Editing a nanobody against a BlaI/MecI/CopY family regulator

The target is a transcriptional regulator of the BlaI/MecI/CopY family from Actinomycetota, possibly a single domain of it. The site runs from the end of a helix across neighbouring strands and loops.

Target sequence: MAKKPVLEMKIMDILWDAGTGLTPGEVRDRMGVEHQVAYTTVMTVMVRLLKKGRLARTRRGRAYSYEPTENRAEYVARRMEELLHAAGDRSTALARFLENLSASERHDVRRALDEQ

Starting nanobody: QVQLVESGGGSVQAGGSLRLSCVASGDTFSSRPMGWFRQAPGKEREGVAALRAPTGHTYYADSVKGRFTVSLDNAKNTVYLQMNSLKPEDTALYYCAAAPRPGVISLVAEDYGYWGQGTQVTVSA

Folding the sequences together gives this model.
């Protein structure tokens, strides 16, 4: 059985890939048979994500449809900001991060900075 | 205890605009999720727009996306719903609501614990 943080990320990945709101049943169905998790477990985690503000919900028929409040890129950017804020020496942390970028990623960073 | 008072309803022709206001008293709602709901005669109450302060995250029903904008003025403890390009289908009693639990962004009425009296919006063809 997956730990709650692993299951949270799996559920978020499914919701980001869907591009539309899903019910807990639809999320569970997309996990596939190899990763069978009880419906009530999926629902409980999705409600927890709602309470954390990571999901929004609306009613769809007799069920609730959930969707992310942030897209994948927005989520990752927020996490990167949090990590940089926690870094004691932000210049060293950034230098180390930049050292490990591919050529393609360095190009993307340069372009993003130029567009500011 | 939170008390909510809506205003700004009225009659307009299709294509027109209205701005609804919801003034909160009691607790500040700078940290509370706020929502706008509506109920047309013979229909269930439905979520229209939600806003979570202070982050500014908003969520809209598909039927109003692009036409309605929810916003917040913390200094006045007021949430607004700007309604543009109004259609006859938008005719309803509009309610402001506040959630008792922070962090939630939702168009589900059951997630809200404090409700205003409603303000009528009528859109004629």
């Amino acid at each position: 059985m997956a730990k709650k943080p692993v299951l949270e990320m799996k559920i978020m990945d499914i919701l980001w890939d869907a591009g539309t709101g899903l019910t807990p049943g639809e999320v569970r169905d997309r996990m596939g048979v190899e990763h069978q998790v009880a419906y009530t477990t999926v629902m409980t985690v999705m409600v927890r994500l709602l309470k954390k503000g990571r999901l929004a919900r609306t009613r769809r028929g007799r069920a609730y449809s959930y969707e992310p409040t942030e897209n994948r890129a927005e989520y990752v950017a927020r996490r990167m900001e949090e990590l940089l804020h926690a870094a004691g020496d932000r210049s060293t942390a950034l230098a180390r991060f930049l050292e490990n970028l591919s050529a393609s990623e360095r190009h993307d960073v340069r372009r993003a900075l130029d567009e500011q | 205890q939170v008390q909510l008072v809506e205003s700004g309803g009225g009659s307009v022709q299709a294509g027109g605009s209205l701005r609804l206001s919801c003034v909160a008293s009691g607790d500040t709602f700078s940290s509370r999720p706020m929502g706008w709901f509506r109920q047309a005669p013979g229909k269930e109450r439905e979520g229209v727009a939600a806003l979570r302060a202070p982050t500014g995250h908003t969520y809209y029903a598909d039927s109003v996306k692009g036409r309605f904008t929810v916003s917040l003025d913390n200094a006045k403890n007021t949430v607004y719903l700007q309604m543009n390009s109004l259609k006859p289908e938008d005719t309803a009693l509009y309610y402001c609501a506040a959630a008792p639990r922070p962090g939630v962004i939702s168009l589900v009425a059951e997630d809200y614990g404090y409700w205003g009296q409603g303000t009528q919006v009528t859109v004629s063809a």

Structures and outcomes alike come from computation, with no assay behind them. Residues are numbered sequentially along each chain, not by an antibody scheme. Every edit is in the nanobody, and each step is compared with the parent, the best design so far.

At the outset, the nanobody's CDR2 lies against target Gly53, Ala56, Arg57, Glu67 and Thr69. Its CDR3 pairs backbone to backbone with target Arg57 and forms salt bridges to target Arg57 and Arg59.

Step 1. Phenylalanine goes in place of Tyr59, glycine in place of Ser106 and isoleucine in place of Val108. Predicted affinity decreases sharply, and no reliable pose emerges. In the parent, Tyr59 rests on target Ala56, Arg57 and Glu67, Ser106 grazes Arg57, and Val108 fits against Arg57, Thr58 and Tyr64. The lost hydroxyls, a looser loop or added bulk could each be responsible.

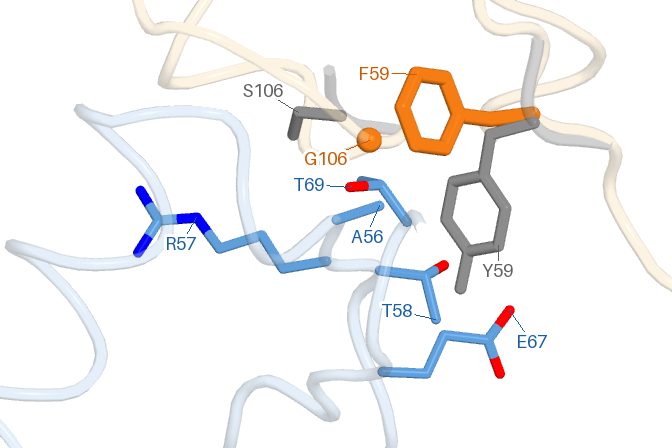
Phenylalanine for Tyr59 and glycine for Ser106, overlaid on the parent's pose near target Ala56, Arg57 and Glu67, with old side chains gray, new ones orange and target residues blue. The close-ups each come from a single predicted structure, whose polar contacts are dashed; some don't hold up in repeat predictions, and the text doesn't count them.

Step 2. CDR3 takes aspartate in place of Gly103, asparagine in place of Leu107 and glutamate in place of Asp111. The result is a large decrease in predicted affinity, with no dependable pose. Gly103 had brushed target Leu50 through Gly53, Leu107 had lain on Thr58 while pairing with the Arg57 backbone, and Asp111 had formed a salt bridge with Arg57. Asparagine may pack poorly, and glutamate may misplace the charge by its extra length.

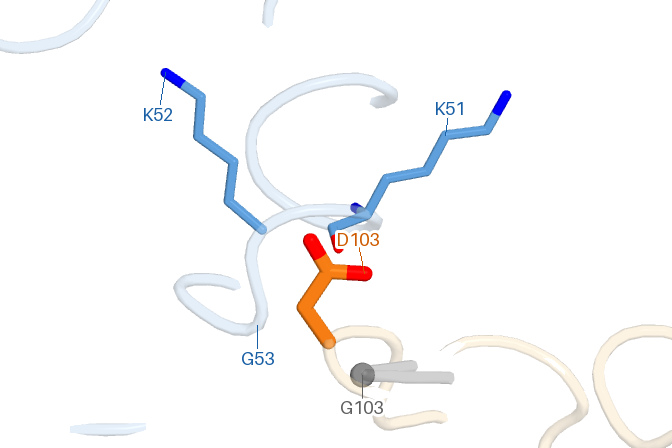
Aspartate for Gly103, beside target Lys51, Lys52 and Gly53.

Step 3. With tryptophan in place of Tyr59 and serine in place of Ile105, predicted affinity decreases steeply. The binding position becomes uncertain. Ile105 had covered target Ala56 and Thr69, which a small polar serine probably cannot do, and tryptophan may be too broad for the space tyrosine fills.

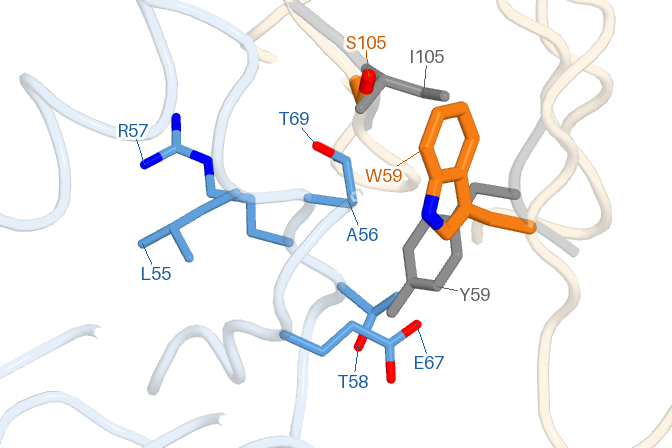
Serine for Ile105 and tryptophan for Tyr59, near target Ala56, Arg57, Glu67 and Thr69.

Step 4. The only edit is leucine in place of Gly103. Predicted affinity decreases greatly, and the complex cannot be modelled with confidence. Glycine had only skimmed the target's helix end, from Leu50 to Gly53. This parent's loop may not accommodate a side chain there, though the contacts do not establish a cause.

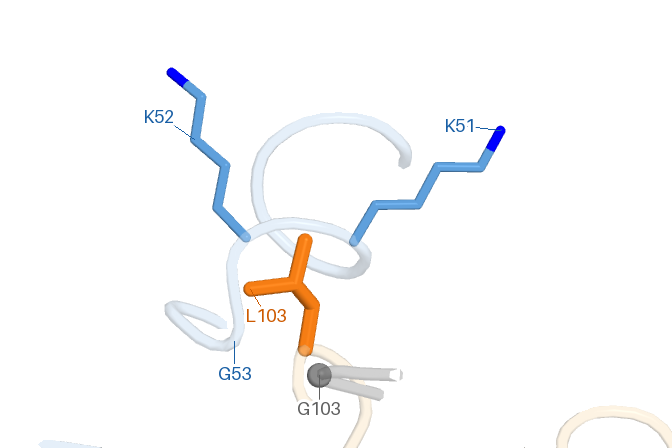
Leucine for Gly103, beside target Lys51, Lys52 and Gly53.

Step 5. This variant has proline in place of Tyr59, leucine in place of Val104 and threonine in place of Ser106. A large decrease in predicted affinity follows, without a trustworthy pose. Proline removes the ring that lay on target Ala56, Arg57 and Glu67, and may distort the nanobody's strand. The other edits add bulk beside target Leu50 and Arg57.

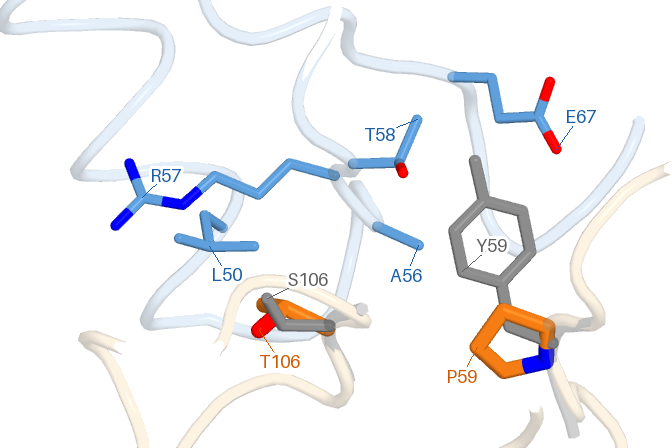
Proline for Tyr59 and threonine for Ser106, overlaid on the parent's pose near target Ala56, Arg57 and Thr58.

Step 6. Serine in place of Arg101 comes with glycine in place of Asp111. Predicted affinity decreases markedly, leaving no clear pose. Removing Arg101 should ease repulsion from target Lys51, but glycine cannot make the salt bridge to target Arg57. Either edit could contribute.

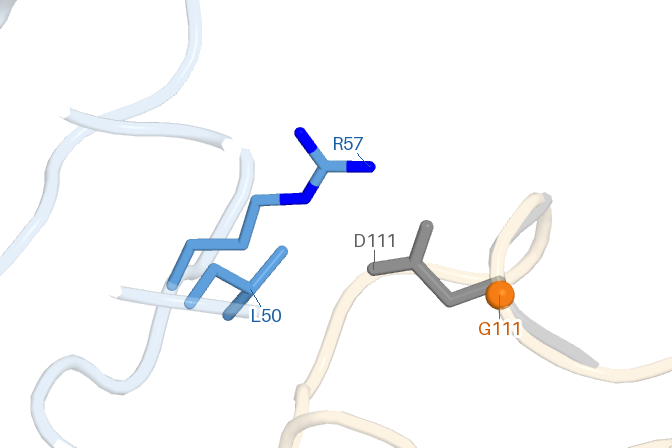
Glycine for Asp111, overlaid on the parent's pose near target Leu50 and Arg57.

Step 7. Leucine goes in place of His57, and glycine in place of Val108. Again predicted affinity decreases heavily, and the pose is unresolved. His57 had leaned on target Thr69, and Val108 on target Arg57, Thr58 and Tyr64. Losing both a flat ring and a compact hydrophobic group plausibly leaves too little packing.

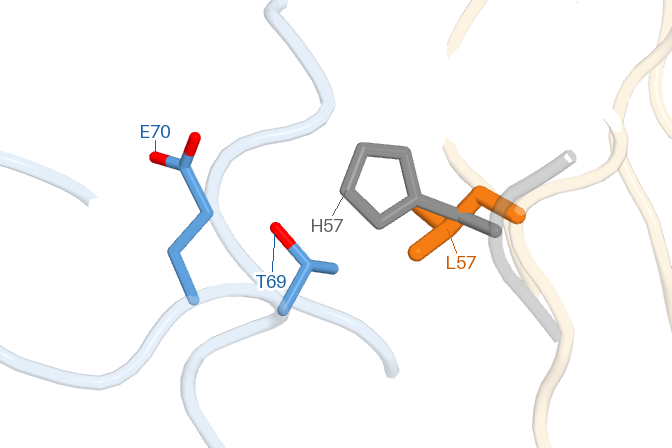
Leucine for His57, overlaid on the parent's pose near target Thr69 and Glu70.

Step 8. The edits are leucine in place of Tyr59, tryptophan in place of Gly103 and glutamine in place of Leu107. They bring a steep decrease in predicted affinity and no credible pose. The ring over target Ala56 is gone, a large ring arrives near the helix end, and the contact with target Thr58 turns polar. Their effects cannot be separated.

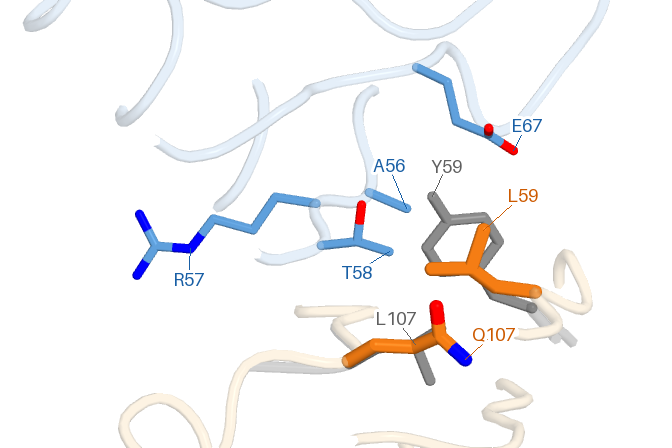
Leucine for Tyr59 and glutamine for Leu107, near target Ala56, Arg57, Thr58 and Glu67.

Step 9. With tyrosine in place of His57 in CDR2, predicted affinity increases. Tyrosine lies against target Thr69 as histidine did, while the nanobody's Arg52 stops packing against target Gly53. The larger ring may cover the threonine better, although no new contact accounts for the gain. This variant becomes the parent.

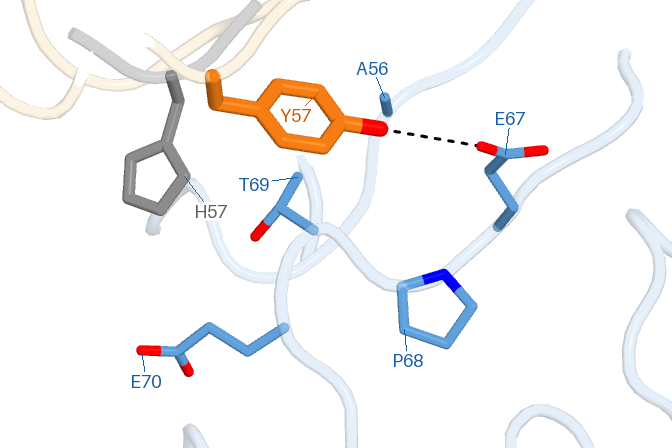
Tyrosine for His57, near target Ala56, Glu67 and Thr69.

Step 10. Serine goes in place of Pro54, and valine in place of Ile105. Predicted affinity increases. Position 54 has no lasting target contact either way. Isoleucine had rested on target Ala56, whereas valine only brushes Leu50, Leu55, Ala56 and Arg57. Elsewhere, the nanobody's Arg52 regains target Gly53 and hydrogen-bonds to Thr69, and its Ser106 settles against target Arg57. A smaller side chain or a freer CDR2 may let the loops seat better. Both edits carry forward.

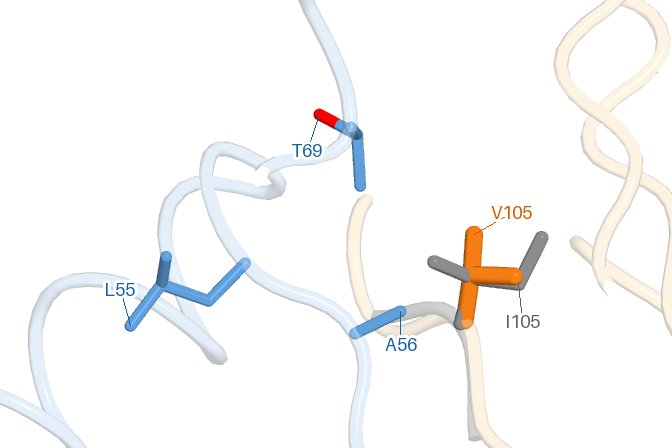
Valine for Ile105, near target Leu55, Ala56 and Thr69.

Step 11. Arginine in place of Ser31 and serine in place of Pro100 accompany leucine in place of Gly103. Together they give an increase in predicted affinity. Positions 31 and 100 make no steady contact, but Leu103 now lies against target Lys52, whose long hydrocarbon stem suits a nonpolar partner. The nanobody's Arg101 gains packing on target Lys51 and its Val105 on Ala56, while Ser106 loses its packing on Arg57. The contrast with step 4 suggests that leucine depends on the surrounding edits, perhaps on removing the proline. All three are kept.

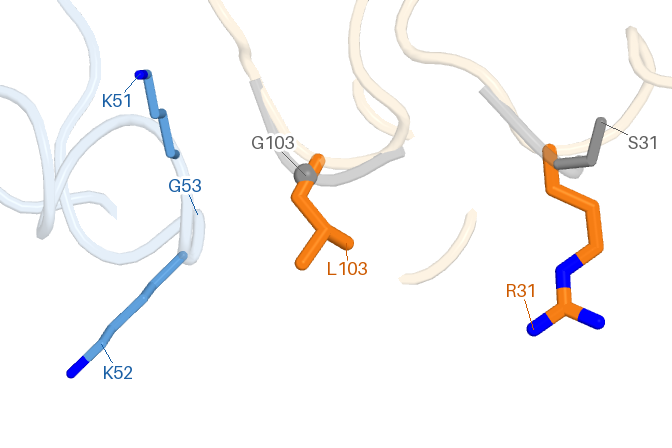
Leucine for Gly103 and arginine for Ser31, with target Lys51, Lys52 and Gly53.

Step 12. The variant carries asparagine in place of Arg52, asparagine in place of Tyr57 and leucine in place of Val105. Predicted affinity decreases sharply, with no settled pose. In the parent, Arg52 hydrogen-bonds to the target's Gly53 backbone and Thr69, and Tyr57 now covers Ala56 and Thr69 and hydrogen-bonds to Glu67. Asparagine is probably too short for either role, and leucine may fit target Ala56 less well than valine.

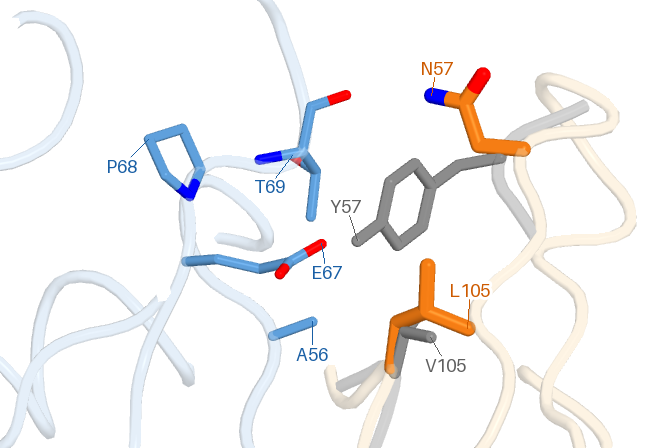
Asparagine for Tyr57 and leucine for Val105, overlaid on the parent's pose near target Ala56, Glu67 and Thr69.

Step 13. Serine in place of Arg101, now alone, causes a large decrease in predicted affinity. Arginine had packed against target Lys51 despite their like charges, and serine makes no steady contact. The nanobody's Arg52 also loses its hydrogen bond to target Thr69. In this loop, the packing appears to outweigh the repulsion.

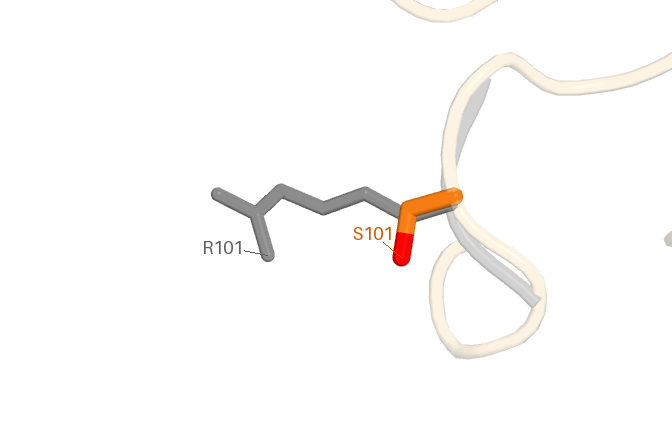
Serine for Arg101, with the parent overlaid on the new pose and no target residue close enough to draw.

Step 14. Serine in place of Arg101 is paired with proline in place of Ala109. Predicted affinity is essentially unchanged. Neither new residue holds a target contact, and the bond from Arg52 to target Thr69 is again lost. However, the nanobody's Val104 now reaches target Lys51, and its Val105 pairs with the backbone of target Arg57. Compared with step 13, proline seems to compensate, perhaps by shaping CDR3. The parent stays.

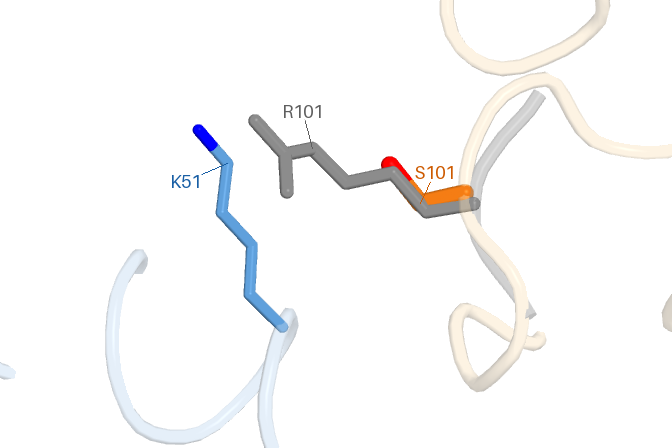
Serine for Arg101, near target Lys51.

Step 15. Isoleucine in place of Phe29 leaves predicted affinity about where it was. Neither side chain at this CDR1 position engages the target steadily, which probably explains the indifference. The edit is not kept.

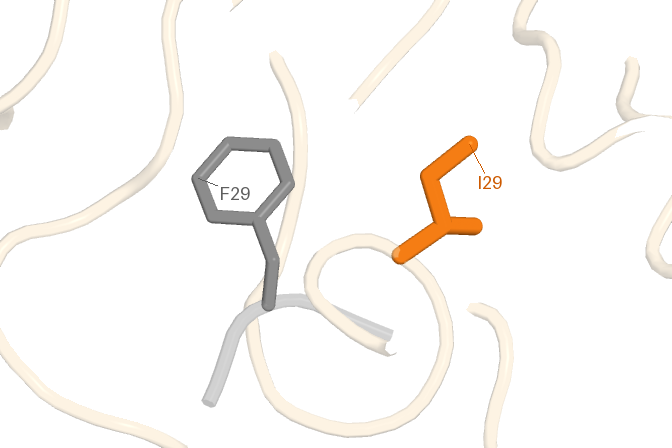
Isoleucine for Phe29, with the parent overlaid on the new pose and no target residue close enough to draw.

Step 16. Glycine returns in place of Leu103. Predicted affinity decreases greatly, and the pose becomes unreliable. The edit removes the side chain lying on target Lys52 and may loosen the loop. This parent thus seems to rely on the very leucine that the starting design did not tolerate.

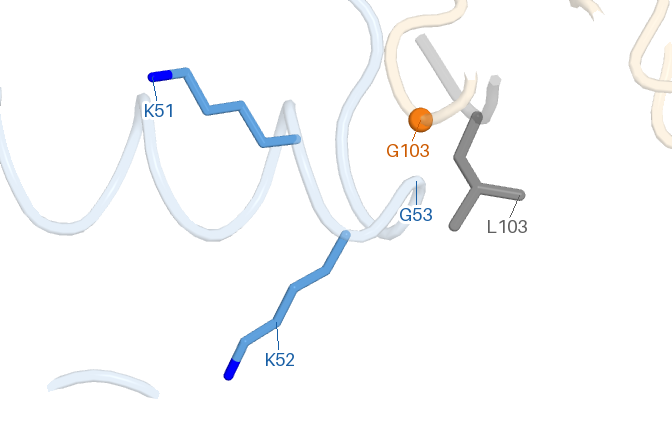
Glycine for Leu103, beside target Lys51, Lys52 and Gly53.

Step 17. Histidine goes in place of Tyr57, valine in place of Tyr59 and glutamate in place of Asp111. The decrease in predicted affinity is large, and no convincing pose remains. The two tyrosines had together covered target Ala56, Arg57, Thr58, Glu67 and Thr69, which smaller residues are unlikely to match. Glutamate may also disturb the salt bridge to target Arg57.

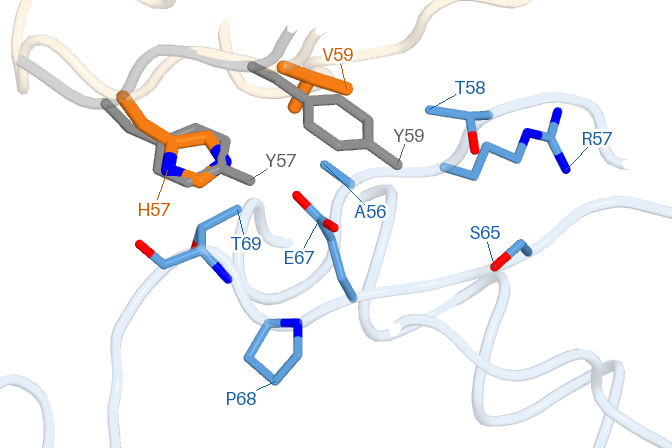
Histidine for Tyr57 and valine for Tyr59, near target Ala56, Arg57, Glu67 and Thr69.

Step 18. With tyrosine in place of Arg32, predicted affinity holds roughly level. This CDR1 position has no lasting target contact before or after, so its charge seems to matter little. The parent is retained.

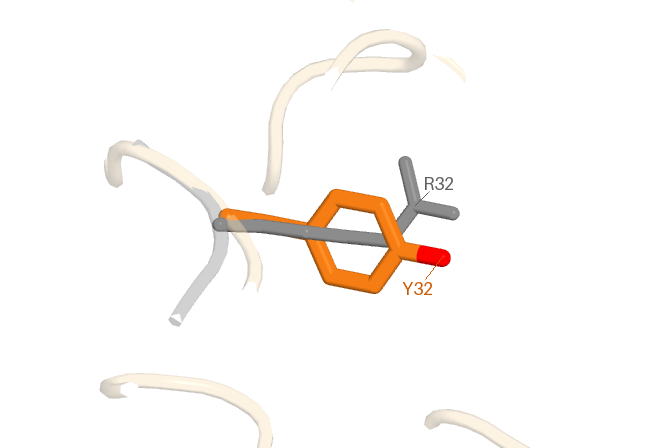
Tyrosine for Arg32, with no target residue close enough to draw.

The best design is the one from step 11, carrying Arg31, Ser54, Tyr57, Ser100, Leu103 and Val105. Its predicted affinity is far above that of the start, and its interface is modelled with confidence.

Final nanobody: QVQLVESGGGSVQAGGSLRLSCVASGDTFSRRPMGWFRQAPGKEREGVAALRASTGYTYYADSVKGRFTVSLDNAKNTVYLQMNSLKPEDTALYYCAAASRPLVVSLVAEDYGYWGQGTQVTVSA

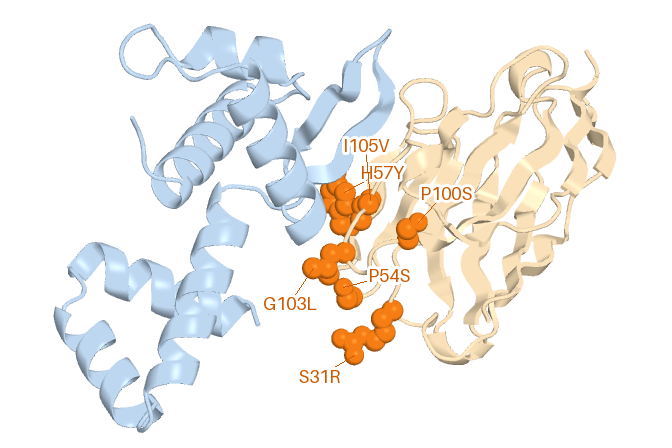
The final complex, with the target pale blue, the nanobody pale orange and side chains that differ from the start as orange spheres.

Against this target, the predictions favor aromatic cover and long polar reach from CDR2. Tyrosines at nanobody positions 57 and 59 span target Ala56, Glu67 and Thr69, while the nanobody's Arg52 hydrogen-bonds to target Gly53 and Thr69.

In CDR3, they favor aliphatic side chains: Leu103 on target Lys52, Val104 on Leu50, Val105 on Ala56, Leu107 on Thr58 and Val108 on Arg57, Thr58 and Tyr64. The nanobody's Ser106 and Leu107 hydrogen-bond to the backbone of target Arg57, and its acidic Glu110 and Asp111 meet target Arg59 and Arg57, respectively.

The predictions argue against replacing the nanobody's Tyr59, Leu107, Val108 or Asp111, although these were only changed alongside other edits. They also discourage shortening Arg101 without compensation, or assuming that Leu103 will suit a different loop. The single edits in CDR1 offer no predicted gain.